Fitting an antibody to a UPF0033 domain

A cysteine, followed directly by a proline, sits in a loop just ahead of a helix rich in leucine, lysine and arginine. This is the site our antibody Fv faces on a UPF0033 domain-containing protein from Gammaproteobacteria. Nothing here is measured: every structure and every effect on binding is a computed prediction.

The target: MSSEPLEIDARGLMCPLPLLRLKKALVSVEVGERVRILATDPAARLDFGVFLEQAGHLQITCEEHGEWLCFVIEKGPKTS

The starting Fv: VH: DVQLQESGPSLVKPSQTLSLTCSVTGDSIKRDDWSWIRKFPGNRLEYMGYVSYLGRIYYNPSLKSRISITRDTSKNQYYLDLNSVTTEDTATYYCANDLDDYWGQGTLVTVSA VL: DIVLTQSPATLSVTPGNSVSLSCRASQSVSNSLHWYQQKSHESPRLLIKFVTYSASGIPSRFSGSGSGTDFTLSINSVETEDFGMYFCQQEKGEPATFGGGTKLEIK

Numbering runs sequentially along each chain, rather than by an antibody scheme. Binder residues carry a VH or VL label, and unlabelled residues are the target's. Each round is compared with the reference, the best design so far.

1. Does changing VH Tyr53 to Arg weaken the interaction? No, the predicted interaction is essentially unaffected. In CDR-H2, the tyrosine rests on Leu19. Arginine instead hydrogen bonds to Gln54 but brings its positive charge near Lys23, so gain and cost may cancel. Tyrosine stays.

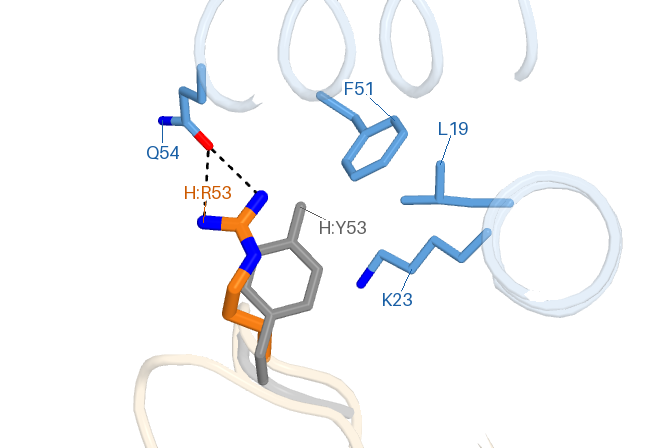
VH Tyr53 to Arg near Leu19, Lys23 and Gln54, with the old side chain gray, the new one orange and target residues blue. In every panel, a dashed line is a polar contact in that particular model; the text counts only contacts that most of the models share.

2. Does VL Tyr53 to Gly leave binding intact? Yes, it is essentially untouched in the prediction. This CDR-L2 ring lies against Leu6, Ser28 and Val29. Glycine gives that up, and the hydrogen bond from VL Lys49 to Ser28 also goes, while VH Tyr58 picks up Pro16. The ring seems dispensable, but the reference stands.

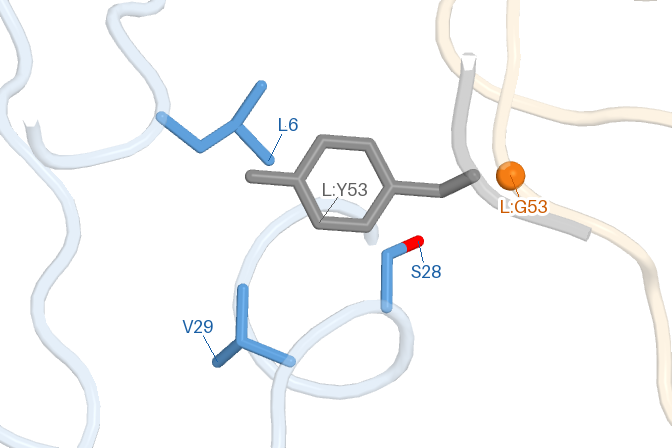
VL Tyr53 to Gly beside Leu6, Ser28 and Val29.

3. Does a variant with VH Tyr53 to Arg, VL Ser30 to Asp, VL Phe50 to Tyr and VL Tyr53 to Trp lose affinity? Yes, predicted affinity falls sharply, and the complex cannot be placed reliably. VL Phe50 of CDR-L2 normally nestles among Leu6, Ile8, Lys24, Ala25 and Ser28. An added hydroxyl and a bulkier neighbour could crowd that spot, though no single change can be blamed.

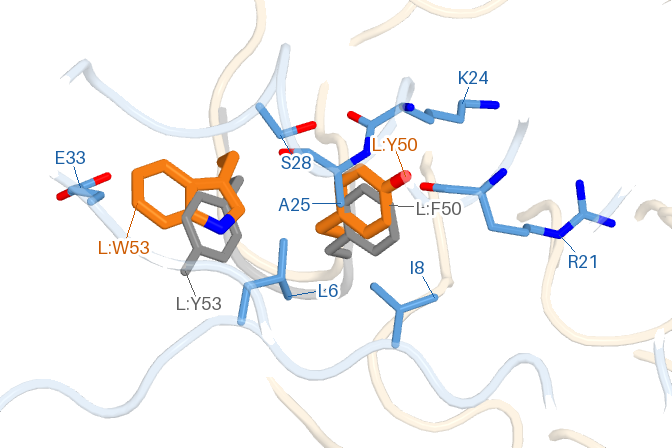
VL Phe50 to Tyr and VL Tyr53 to Trp, laid onto the earlier pose near Leu6, Ile8, Ala25 and Ser28.

4. What would you expect from VH Asp33 to Gln, VH Tyr50 to Lys, VH Leu99 to Ile and VL Phe50 to Leu? Expect much weaker binding, with no trustworthy pose. The set removes the acid pairing with Lys23, the tyrosine covering Pro16, Leu17 and Leu20, and the VL ring beside Ile8. It also reshapes the CDR-H3 contact with Lys23 and Lys24. Any of these could matter.

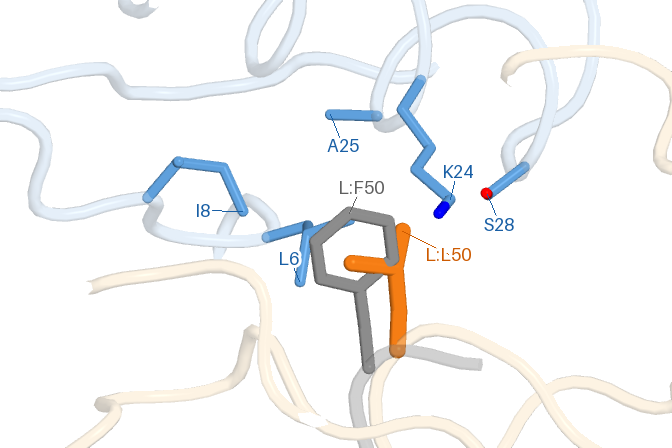
VL Phe50 to Leu, laid onto the earlier pose among Leu6, Ile8, Lys24, Ala25 and Ser28.

5. With VH Tyr53 to Lys, VH Arg56 to His, VH Tyr58 to Leu and VL Lys92 to Ile, does the Fv bind more tightly than the reference? No; predicted binding is far weaker and the pose uncertain. In the reference, VH Arg56 lies over Cys15 and Pro16 and forms a salt bridge with Asp47, VH Tyr58 meets Leu17, and VL Lys92 meets Asp9. Losing positive charges beside target acids is a plausible cause, among several.

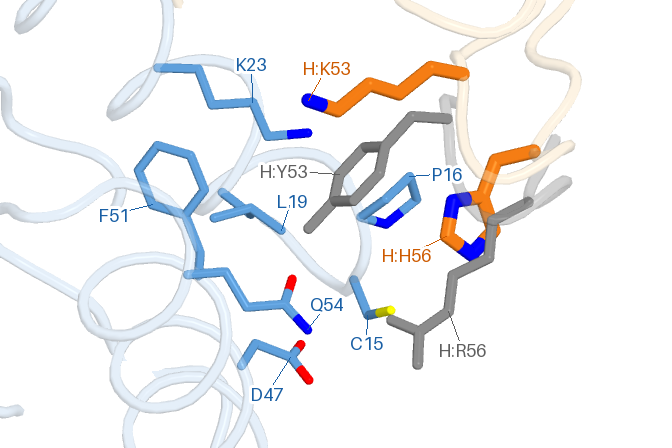
VH Arg56 to His and VH Tyr53 to Lys near Cys15, Pro16, Lys23 and Asp47.

6. Do VH Leu99 to Phe, VL Ser30 to Asp, VL Tyr53 to Ser and VL Glu94 to Arg together weaken the interaction? Yes, greatly, according to the prediction, which settles on no dependable arrangement. Phenylalanine may be too bulky where VH Leu99 meets Lys23 and Lys24, but this combination cannot separate that from the other changes.

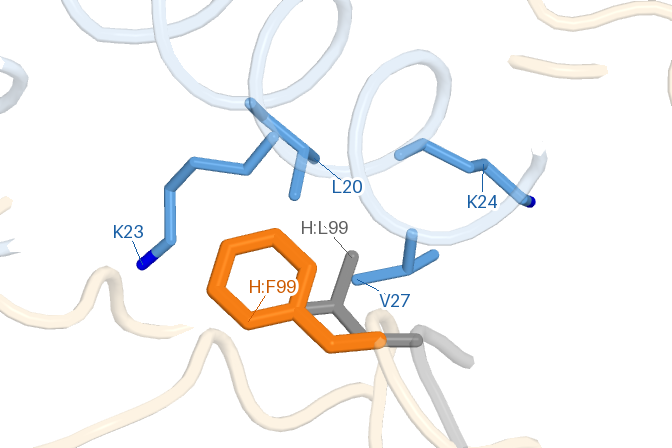
VH Leu99 to Phe, laid onto the earlier pose near Leu20, Lys23, Lys24 and Val27.

7. Does VL Glu94 to Arg alone leave binding intact? No, it severely impairs predicted binding and leaves the pose unresolved. This CDR-L3 glutamate only grazes Leu13 and Leu17, which hardly explains the drop. Reversing a charge near the basic helix may cause repulsion, and this change could by itself account for round 6. The starting design remains the reference.

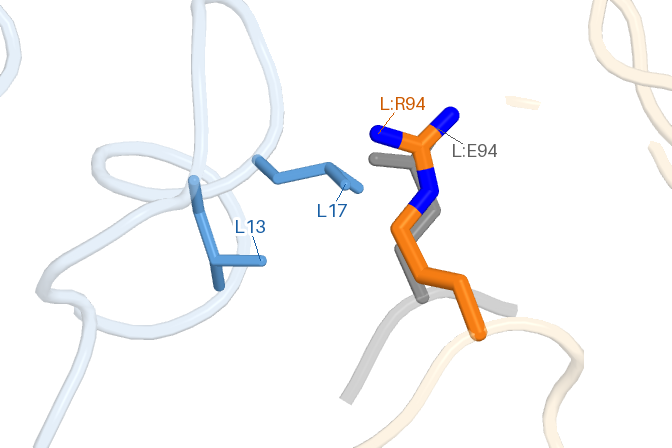
VL Glu94 to Arg beside Leu13 and Leu17.

8. Does the VL Glu91 to Asp variant lose affinity? No, it gains predicted affinity. The CDR-L3 glutamate has a backbone hydrogen bond to Arg21 and a salt bridge with Lys24. Aspartate keeps both and adds a salt bridge with Arg21, so the shorter acid may sit better between these basic residues. This becomes the reference.

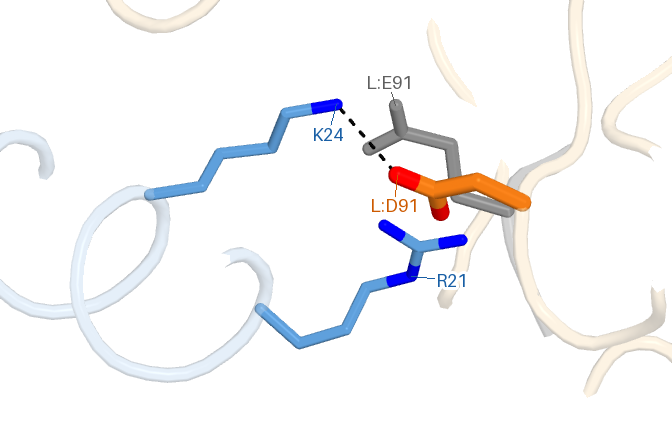
VL Glu91 to Asp with Arg21 and Lys24.

9. What would you expect from VH Ser52 to Asp? Expect much stronger binding. The CDR-H2 serine makes no lasting contact, and aspartate merely brushes Pro16. Next door, VH Tyr53 settles against Leu19 and Phe51, while VH Arg56 leaves Cys15. These shifts scarcely explain so large a gain, though negative charge may suit the basic helix. The change is carried forward.

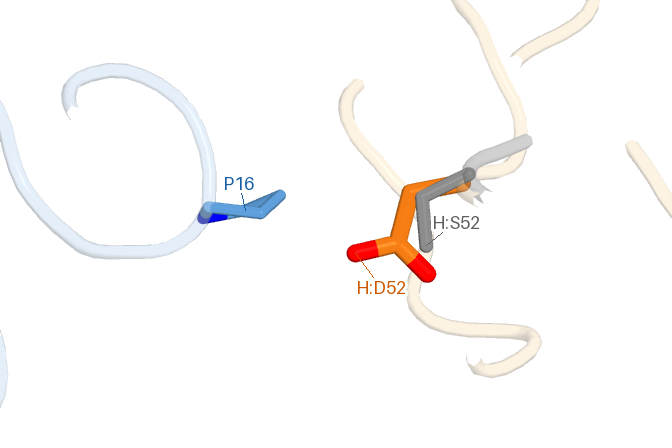
VH Ser52 to Asp beside Pro16.

10. Does combining VH Asp33 to Phe, VH Tyr53 to Asp, VL Phe50 to Gln and VL Gln89 to Tyr tighten binding? No; modelled binding is far weaker. The salt bridge to Lys23 passes from VH position 33 to 53, and VH Arg56 loses its bridge to Asp47. VL Gln50 keeps only Leu6 from the ring's broad footprint, while VL position 89 still just skims Lys24. Lost nonpolar contact probably contributes.

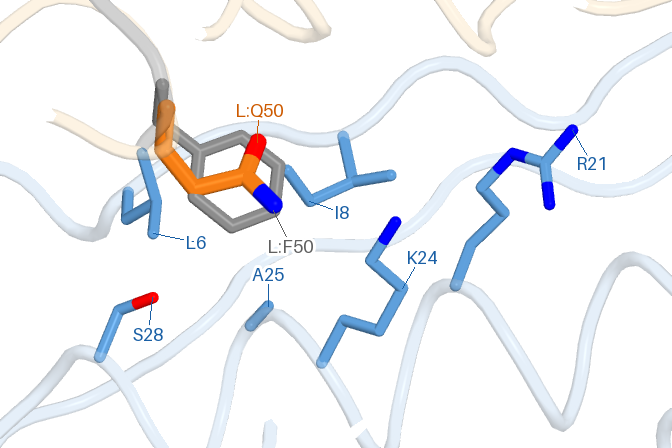
VL Phe50 to Gln among Leu6, Ile8, Lys24, Ala25 and Ser28.

11. Does VL Tyr53 to Arg weaken the interaction? No, the computed interaction is about the same. Arginine retains the contact with Leu6, hydrogen bonds to the Ser28 backbone and forms a salt bridge with Glu33. As with glycine, the position seems forgiving, perhaps because water competes for these polar contacts. The reference is unchanged.

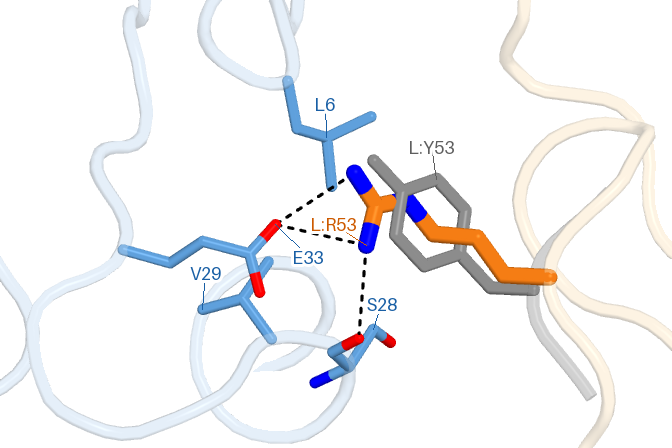
VL Tyr53 to Arg near Leu6, Ser28 and Glu33.

12. Does VL Asp91 to Thr leave binding intact? No, predicted binding suffers badly. The backbone hydrogen bond to Arg21 survives, but neutral threonine loses the salt bridges to Arg21 and Lys24. VL Glu94 pairs with Arg21 instead, apparently without compensating. Together with round 8, this suggests the position needs an acid, and aspartate stays.

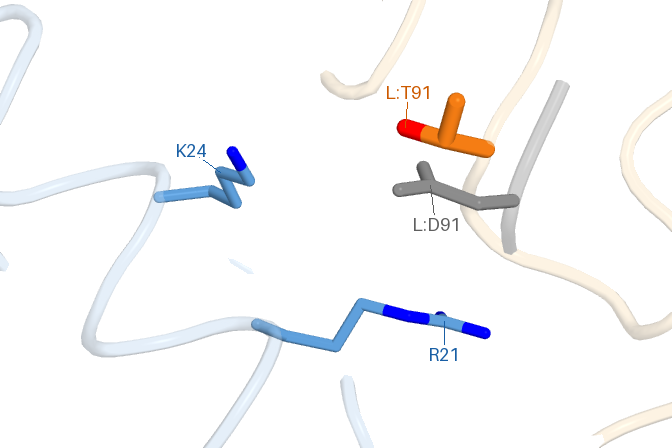
VL Asp91 to Thr with Arg21 and Lys24.

13. Does a variant with VH Asp33 to Ser, VH Tyr53 to Gln, VH Leu54 to Phe and VL Lys92 to Arg lose affinity? Yes, predicted affinity drops. VH position 33 gives up its salt bridge to Lys23, although VH Asp32 steps in. VH Gln53 hydrogen bonds to Lys23 but abandons Leu19 and Phe51, and VH Phe54 only grazes Leu19. VL Arg92 keeps the bridge to Asp9 and adds hydrogen bonds to the Asp9 and Arg11 backbones. The losses seem to outweigh those gains.

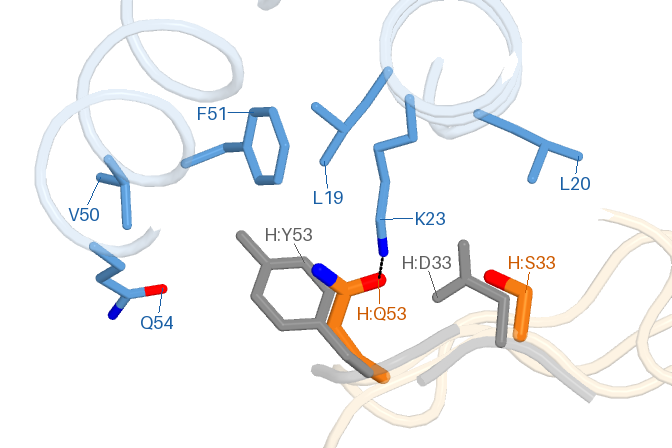
VH Tyr53 to Gln and VH Asp33 to Ser near Leu19, Leu20, Lys23 and Phe51.

14. What would you expect from VH Asp98 to Glu, VH Leu99 to Val, VL Tyr53 to Arg and VL Pro95 to Leu? Expect stronger binding. In CDR-H3, VH Glu98 reaches Leu20 and forms a salt bridge with Lys24, where aspartate had no stable contact. VH Val99 keeps Lys23 and trades Leu20 and Lys24 for Val27. VL Arg53, neutral on its own, again pairs with Glu33. VL Leu95 stays clear of the target, but the VL Gly93 and VL Glu94 backbones now bond to Arg21, as VL Asp91 loses its bridge there. The longer acid is an appealing explanation, but it is not isolated. All four changes enter the reference.

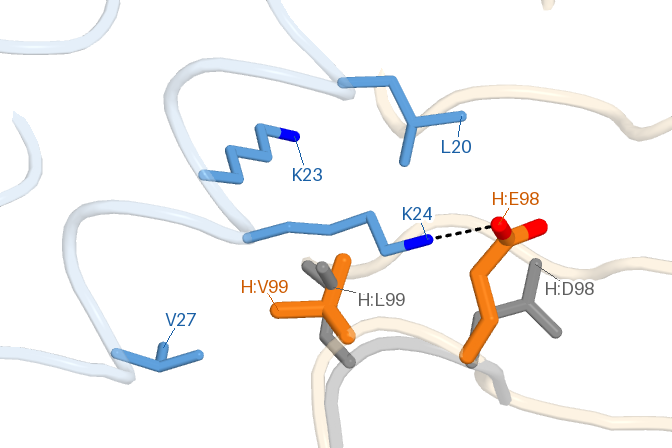
VH Leu99 to Val and VH Asp98 to Glu with Leu20, Lys23, Lys24 and Val27.

15. Does the VH Tyr58 to Phe variant bind more tightly than the reference? No, predicted binding is essentially unchanged. Either CDR-H2 ring leans on Leu17, so the hydroxyl appears unnecessary. Arg21 regains its bridge with VL Asp91 and loses its bond to the VL Glu94 backbone. Tyrosine is retained.

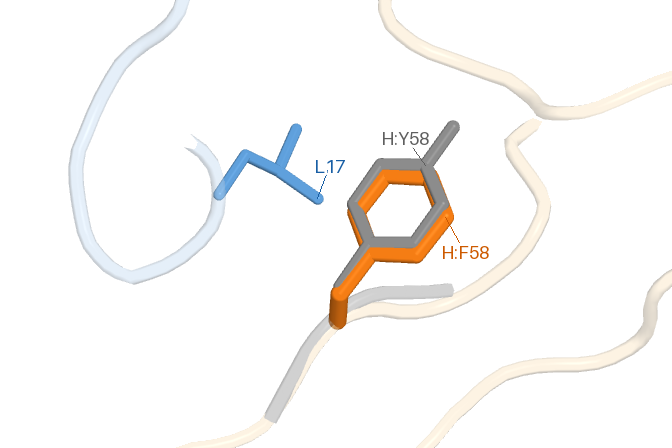
VH Tyr58 to Phe against Leu17.

16. Does VL Lys49 to His weaken the interaction? No, it is predicted to hold steady. This framework lysine touches and hydrogen bonds to Ser28. Histidine drops the bond but lies against both Val27 and Ser28, seemingly an even trade. Lysine stays.

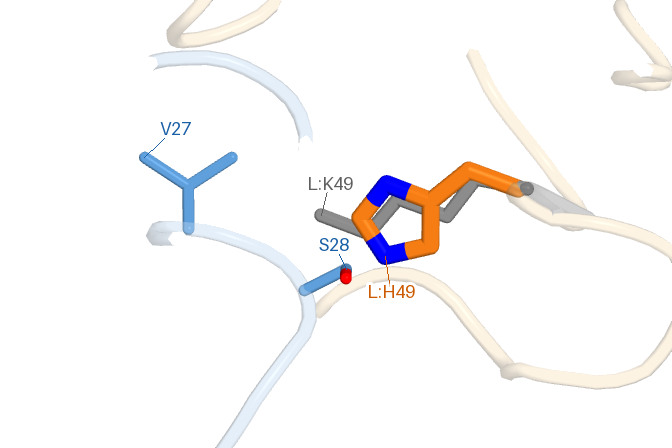
VL Lys49 to His beside Val27 and Ser28.

The best design is the one from round 14, with a confidently modelled interface and far better predicted binding than the start. It carries VH Asp52, VH Glu98, VH Val99, VL Arg53, VL Asp91 and VL Leu95.

Its sequence: VH: DVQLQESGPSLVKPSQTLSLTCSVTGDSIKRDDWSWIRKFPGNRLEYMGYVDYLGRIYYNPSLKSRISITRDTSKNQYYLDLNSVTTEDTATYYCANEVDDYWGQGTLVTVSA VL: DIVLTQSPATLSVTPGNSVSLSCRASQSVSNSLHWYQQKSHESPRLLIKFVTRSASGIPSRFSGSGSGTDFTLSINSVETEDFGMYFCQQDKGELATFGGGTKLEIK

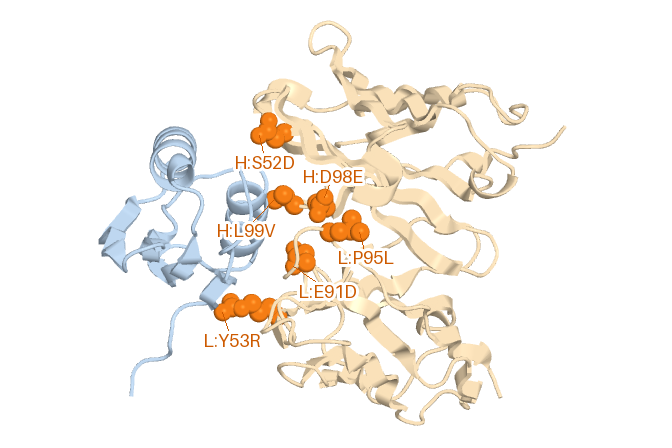
The final complex, with the target pale blue, the binder pale orange and side chains that differ from the start shown as orange spheres.

So what does this target want? The predictions favor acids around its basic helix. The clearest evidence is for aspartate at VL 91, facing Arg21 and Lys24, and at VH 52, near Pro16. VH Asp33 and VH Glu98 fit the same pattern at Lys23 and Lys24, though neither is changed alone. Positive charge belongs opposite target acids, with VH Arg56 at Asp47 and VL Lys92 at Asp9.

The favored designs also keep aromatic rings on the nonpolar patches: VL Phe50 by Leu6, Ile8 and Ala25, VH Tyr50 over Pro16, Leu17 and Leu20, and tyrosine or phenylalanine at VH 58. The case for the first two rests on their contacts and on combined changes. VL 49, VL 53 and VH 53 tolerate the single swaps tried. Above all, the predictions argue against a neutral threonine at VL 91, an arginine at VL 94, and replacing several established contacts at once.